Interviewer: The starting design is a 90-residue minibinder: SEAIERFREKLMRFLRSGRPEDAEAVLRADAQAMRELATGKLSSEEARNEALLIEAQLLIVPAMMGPGEVFDRVARRVREAREEAEELAQ

Its target is a gene transfer agent family protein from Asticcacaulis, possibly just one domain: MSASDTPLINKARGEVVACIGGKDLRLCVTLKALAELETHFDVTGFEALAAKLATMGAKDVWAVLKALVLDEIELPVLHISLAEAIEAIVAAFRAMNDD

Co-folded model of the target and the binder:
């Protein structure tokens, strides 16, 4: 077994671990995630995407969380509280600007 | 609600300007919106959900548009306001 007790994430790349729905998932604001969000909100560009996030609703929070999760897993809404989703999303975006 | 709509208006203005005084306006509007949610006509669950959405908007958007101590202060204040609202809903 690995001697490391730390989460298997690359913090320099902006990855974080969040416990959501009883599972430890890895999240990151990747270029792929941003492209998925642009598609979801039907916008192009970082500034336009930020404007959409400023007015998003609860259903959009789910789409954002799904785009940020690196692991391939289904995220049933009924098992994840809004608070869990929000905290995970915020942590990922904060890590994007960490350094 | 008018307080929530005013908060959203101030947030959009701050996003366009990036100026510290506009960030202070967001904080002031956020505090008013949180007080209305905590004491208003919404159920505690509805108020909690709305406060969480406001927090998401305040923390995610500034992280995208450019970090800075002003943005970090806004994010911390929103977290504190959400926690206060949850305690009042107990």

How does the binder sit?

Designer: It has no reliable placement. Every structure here is computed, and each binding outcome is judged from those models rather than measured.

Interviewer: Tighter or looser predicted binding after the binder replacements L52I+E55L+I60Q, all in helix 3?

Designer: Looser, and still without a settled pose, so no contacts explain it.

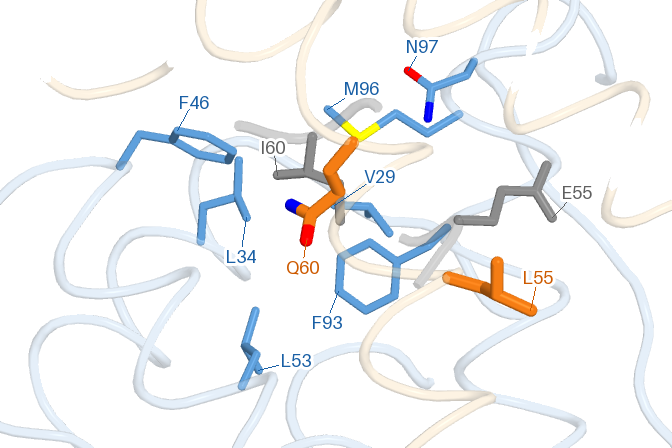
I60Q and E55L near target Phe46, Leu53 and Phe93, with the old binder overlaid on the new pose (old side chains gray, new orange, target blue). These views use one predicted model apiece and draw its polar contacts as dashes; the text goes by what most predictions agree on, which may be fewer bonds.

Interviewer: Is A56W+I60W+P67N, in helix 3 and the following loop, an improvement over the running best?

Designer: No, a predicted step backward. The tryptophans may be too bulky, though the placement is too uncertain to say.

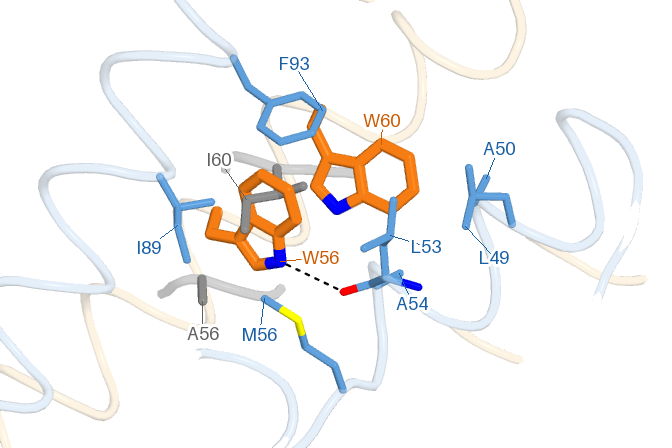
I60W and A56W near target Leu53, Met56 and Phe93.

Interviewer: How does R8H+L52K+L53K, in helices 1 and 3, stack up against the running best?

Designer: Behind it in the predictions, with no dependable pose. Swapping leucines for charged lysines may remove useful nonpolar surface.

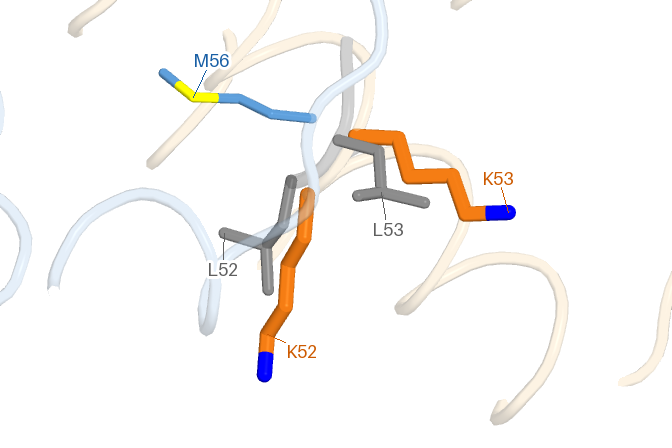
L53K and L52K near target Met56, with the old binder overlaid on the new pose.

Interviewer: Tell me plainly whether L15R+A56G+L59S, in the same helices, helps or harms binding.

Designer: Harms, as modelled. Docking stays unresolved, but losing leucines could cost packing, and glycine tends to destabilize helices.

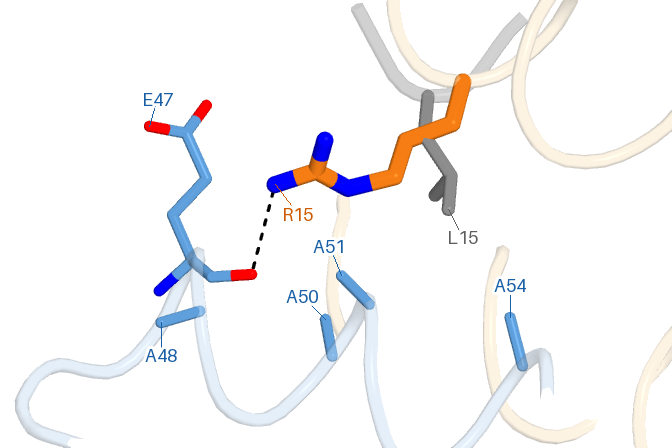
L15R near target Glu47, Ala50 and Ala51.

Interviewer: Tighter or looser after R8M+N49I+Q57F, again in helices 1 and 3?

Designer: Looser, by prediction. These greasier side chains bring no clear pose, so the cause is unknown.

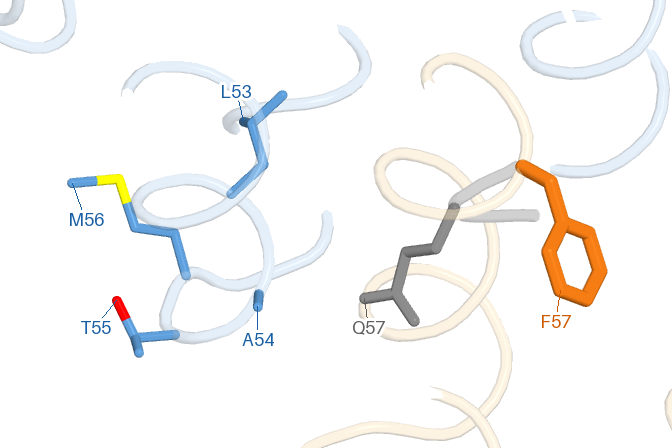
Q57F near target Leu53, Ala54 and Met56.

Interviewer: Does R8N+A56L+A63E improve on the running best?

Designer: No, computed binding slips, with no trustworthy contacts to interpret. The starting design remains the running best.

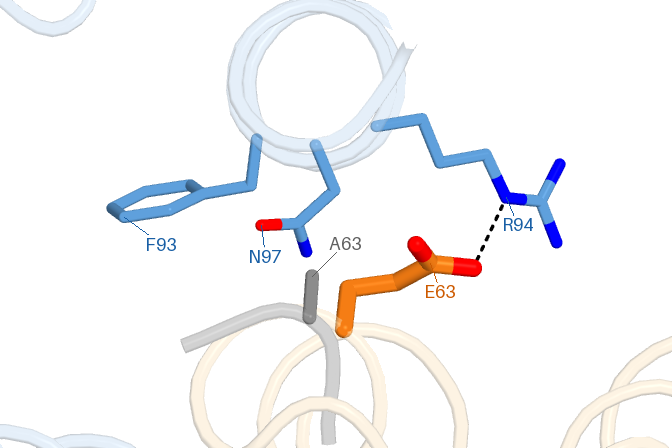
A63E near target Phe93, Arg94 and Asn97.

Interviewer: How does A23L+A25E+M34L+Q57N, in helices 2 and 3, stack up?

Designer: Far ahead in predicted binding, and all four replacements carry forward. There is now a defined pose: binder Asn57 hydrogen-bonds to the backbone of target Leu53, Ala54 and Met56, and rests against that alanine. Asparagine is a carbon shorter than glutamine, which may position its amide better. The helix 2 replacements make no lasting target contact but could contribute indirectly.

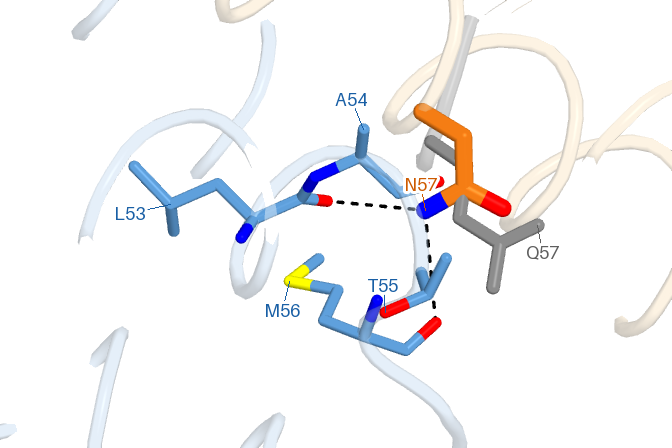
Q57N near target Leu53, Ala54 and Met56.

Interviewer: N57G+L58F+R82E replaces that asparagine, binder Leu58, which has no steady contact, and binder Arg82, which grazes target Glu87. Help or harm?

Designer: Great harm, the models suggest. The pose becomes uncertain, plausibly because glycine has no side chain to bond with the target backbone.

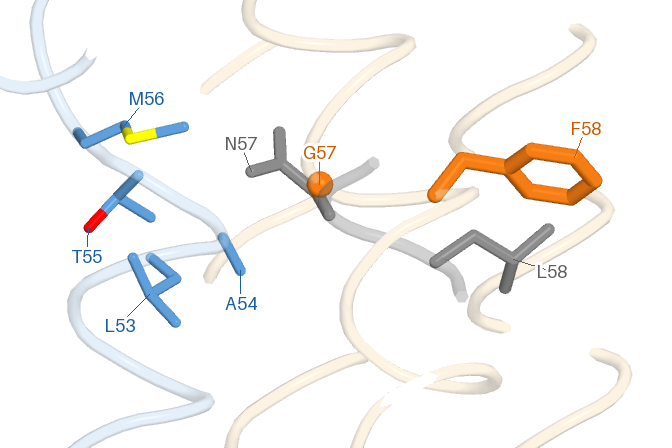
N57G and L58F near target Leu53, Ala54 and Met56.

Interviewer: Tighter or looser after R8L+L52P+E55K+I60V? Binder Arg8 and Glu55 brush target Thr55 and Val90, respectively. Binder Leu52 lies against target Ala83, Ile86 and Glu87, and binder Ile60 against target Leu53, Met56 and Phe93.

Designer: Far looser, as computed, with no reliable placement. Proline probably disrupts helix 3, and valine may underfill the hydrophobic patch.

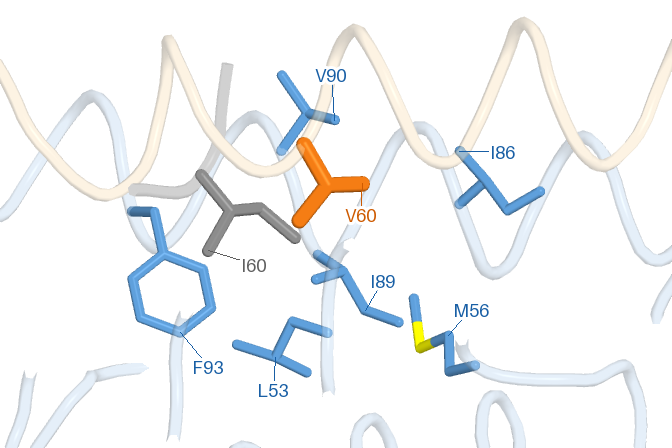
I60V near target Leu53, Met56 and Phe93.

Interviewer: Is L11M+L37F+N57R an improvement? Binder Leu11, like Asn57, touches target Ala54, while binder Leu37 has no regular partner there.

Designer: No, a large predicted step backward. Binder Met11 loses contact. Binder Arg57 lies against target Ala54 and Thr55 but keeps a backbone bond only to Met56. Arginine may be too long to reproduce asparagine's geometry.

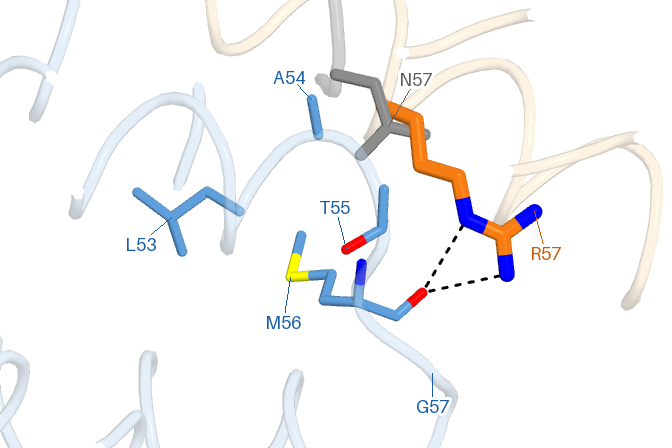
N57R near target Ala54, Thr55 and Met56.

Interviewer: How does I4L+L11M+G66M compare? Besides Leu11, it changes binder Ile4, off the interface, and loop residue Gly66, which skims target Asn97.

Designer: Roughly level in the predictions, so it isn't kept. Here binder Met11 retains contact with target Ala54, and binder Met66's backbone hydrogen-bonds to target Asn97. That makes L11M a less likely cause of the previous loss.

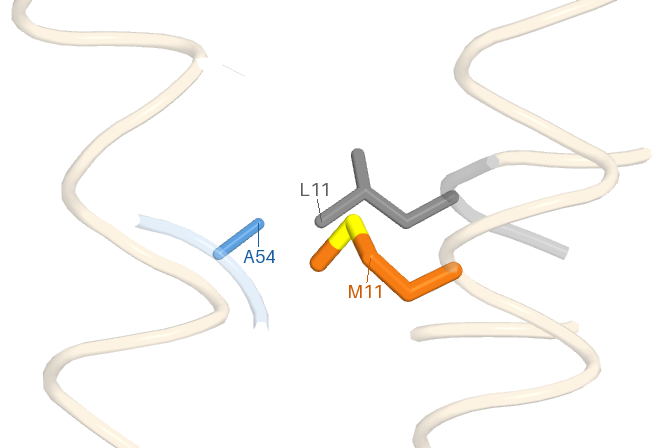
L11M near target Ala54.

Interviewer: Does M12Y+M64I+F71V help or harm? Binder Met12 meets target Ala51; binder Met64 meets target Phe46, Leu53 and Phe93; and binder Phe71, in helix 4, meets target Asn97.

Designer: It harms modelled binding greatly. Binder Tyr12 adds contact with target Thr55, but binder Ile64 reaches only target Ala50, and binder Val71 disengages. Flexible methionine probably reaches the aromatic patch better than branched isoleucine.

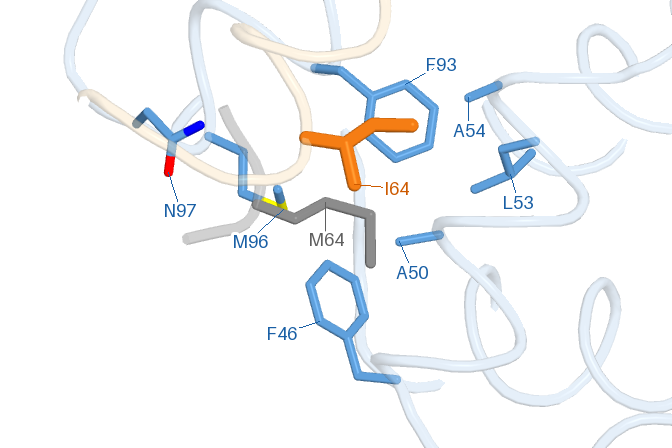
M64I near target Phe46, Ala50 and Phe93.

Interviewer: Tighter or looser after N49L+L52N+I60N? Binder Asn49 sits against target Leu82, while binder Leu52 and Ile60 cover the largely nonpolar patches described earlier.

Designer: Much looser, by prediction, and the pose is lost. Burying amides against nonpolar side chains would likely leave their hydrogen-bonding groups unsatisfied.

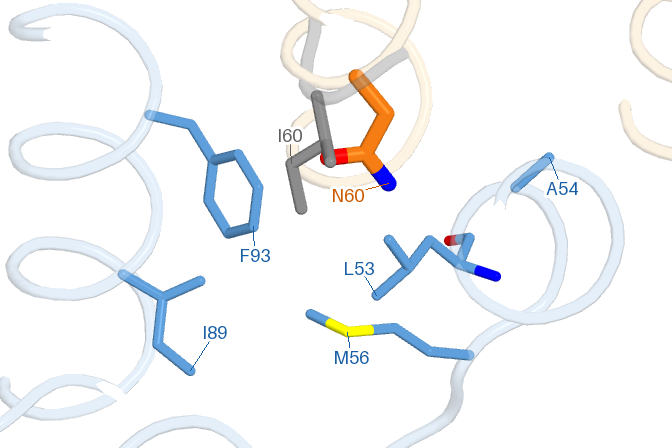
I60N near target Leu53, Met56 and Phe93, with the variant overlaid on the earlier pose.

Interviewer: Is Q32R+P62V+G66A an improvement? Binder Gln32 makes no lasting contact, and binder Pro62 and Gly66 only graze target Asn97.

Designer: Yes, a predicted improvement, and it becomes the running best. Binder Ala66's backbone hydrogen-bonds to target Asn97, while binder Arg32 and Val62 have no steady contact. Elsewhere, binder Leu15 gains target Ala50 and Ala51, and binder Ala56 takes over target Ile86 from binder Leu52, though binder Asn57 loses its bond to target Ala54. Removing proline may regularize helix 3 and alanine may steady the loop, but their effects can't be separated.

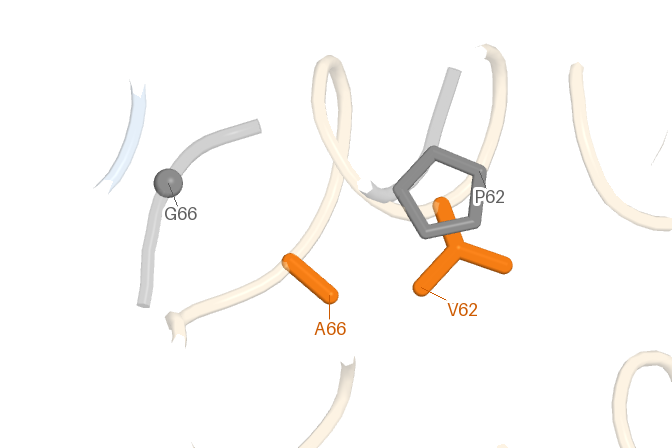
G66A and P62V, with the old binder overlaid on the new pose and no target residue close enough to draw.

Interviewer: How does N49A+L53A+N57L+V61F stack up? Besides the two asparagines, it replaces binder Leu53, against target Gly57, Ala58 and Ile86, and binder Val61, against target Ala54.

Designer: Far behind in computed binding, without a dependable pose. Leucine's side chain cannot make asparagine's hydrogen bonds, and the alanines probably sacrifice packing.

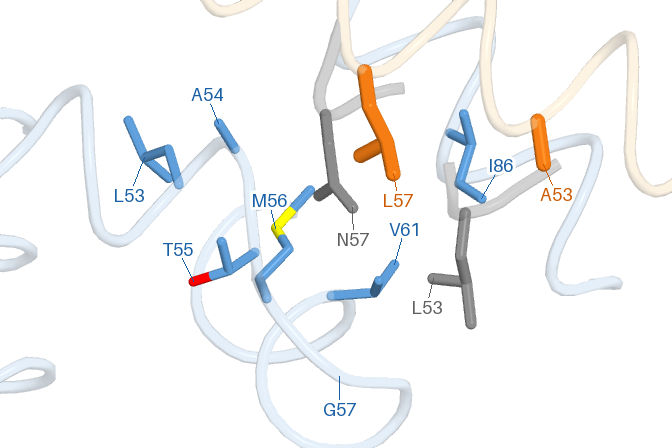
N57L and L53A near target Ala54, Met56 and Ile86.

Interviewer: Plainly, does M12I+L53A+A66M+P67D help or harm? Binder Met12 touches target Ala51, binder Leu53 packs as just described, and both loop residues meet target Asn97.

Designer: Harms, as predicted. Binder positions 12, 66 and 67 keep their contacts, but Ala53 scarcely reaches target Ile86. Losing leucine's bulk is the likeliest explanation.

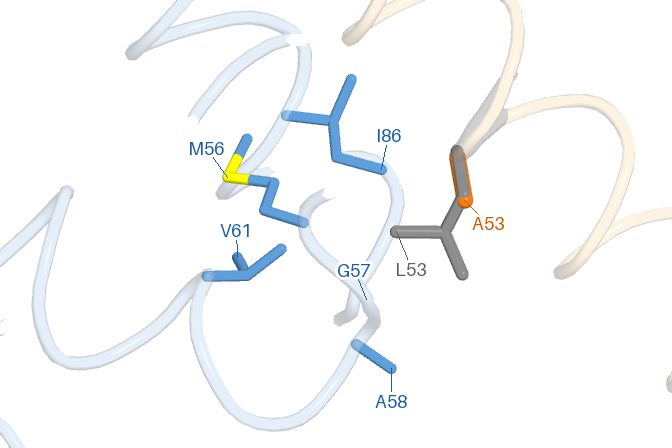
L53A near target Gly57, Ala58 and Ile86.

Interviewer: Tighter or looser after I4L+N49A+A66M+E80G? Binder Asn49 touches target Leu82, binder Ala66 bonds to target Asn97, and the others lack steady contacts.

Designer: Neither, really, in the predictions, so the running best stands. Binder Ala49 only brushes target Leu82, and binder Met66 keeps the backbone bond. Both positions seem tolerant, which points toward other replacements in the previous two losses.

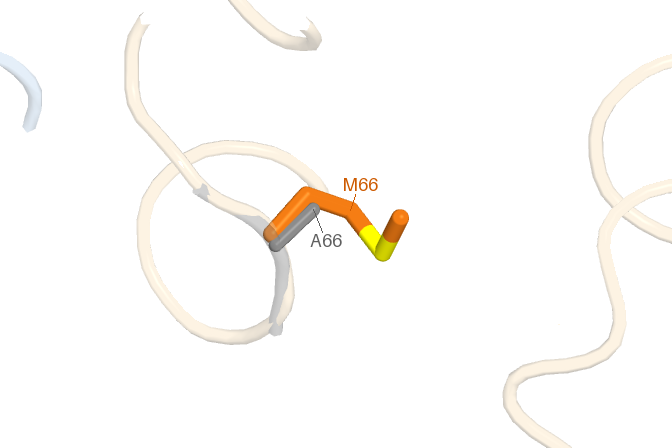
A66M, with no target residue close enough to draw.

Interviewer: Which design is best overall?

Designer: The one carrying A23L+A25E+M34L+Q57N and Q32R+P62V+G66A, predicted to bind far better than the start, with a confidently modelled interface: SEAIERFREKLMRFLRSGRPEDLEEVLRADARALRELATGKLSSEEARNEALLIEANLLIVVAMMAPGEVFDRVARRVREAREEAEELAQ

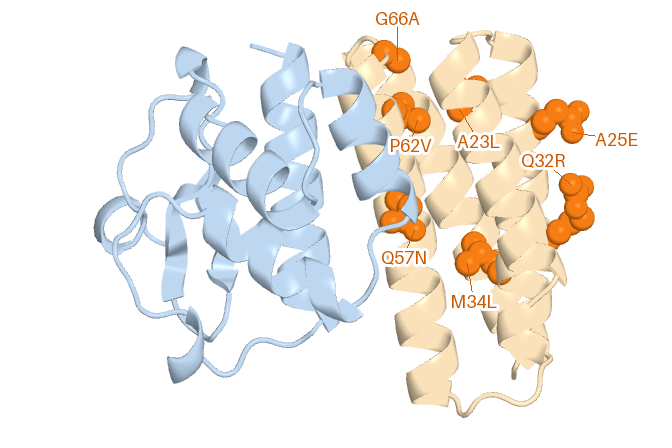
The final complex, target pale blue and binder pale orange, with side chains changed from the start as orange spheres.

Interviewer: What does this target want from a binder?

Designer: The predictions favor a mostly hydrophobic helix 3 with a short polar anchor, Asn57, bonding to the backbone of target Leu53 and Met56. Binder Ile60 and Met64 supply sizeable nonpolar side chains for the patch around target Leu53 and Phe93. Binder Leu53 and the small Ala56 cover target Ile86, and binder Leu59 covers target Val90.

Around that core, binder Leu11, Met12 and Leu15 cover target Ala50, Ala51 and Ala54, and binder Arg8 bonds to the last one's backbone. Binder Phe71 lies against target Val90 and Arg94, binder Asp72 forms a salt bridge with that arginine, and the loop backbone meets target Asn97.

The predictions disfavor replacing binder Asn57, shrinking Leu53, making the nonpolar face polar, or putting proline in helix 3. Since every variant combines replacements, each of these preferences remains an inference.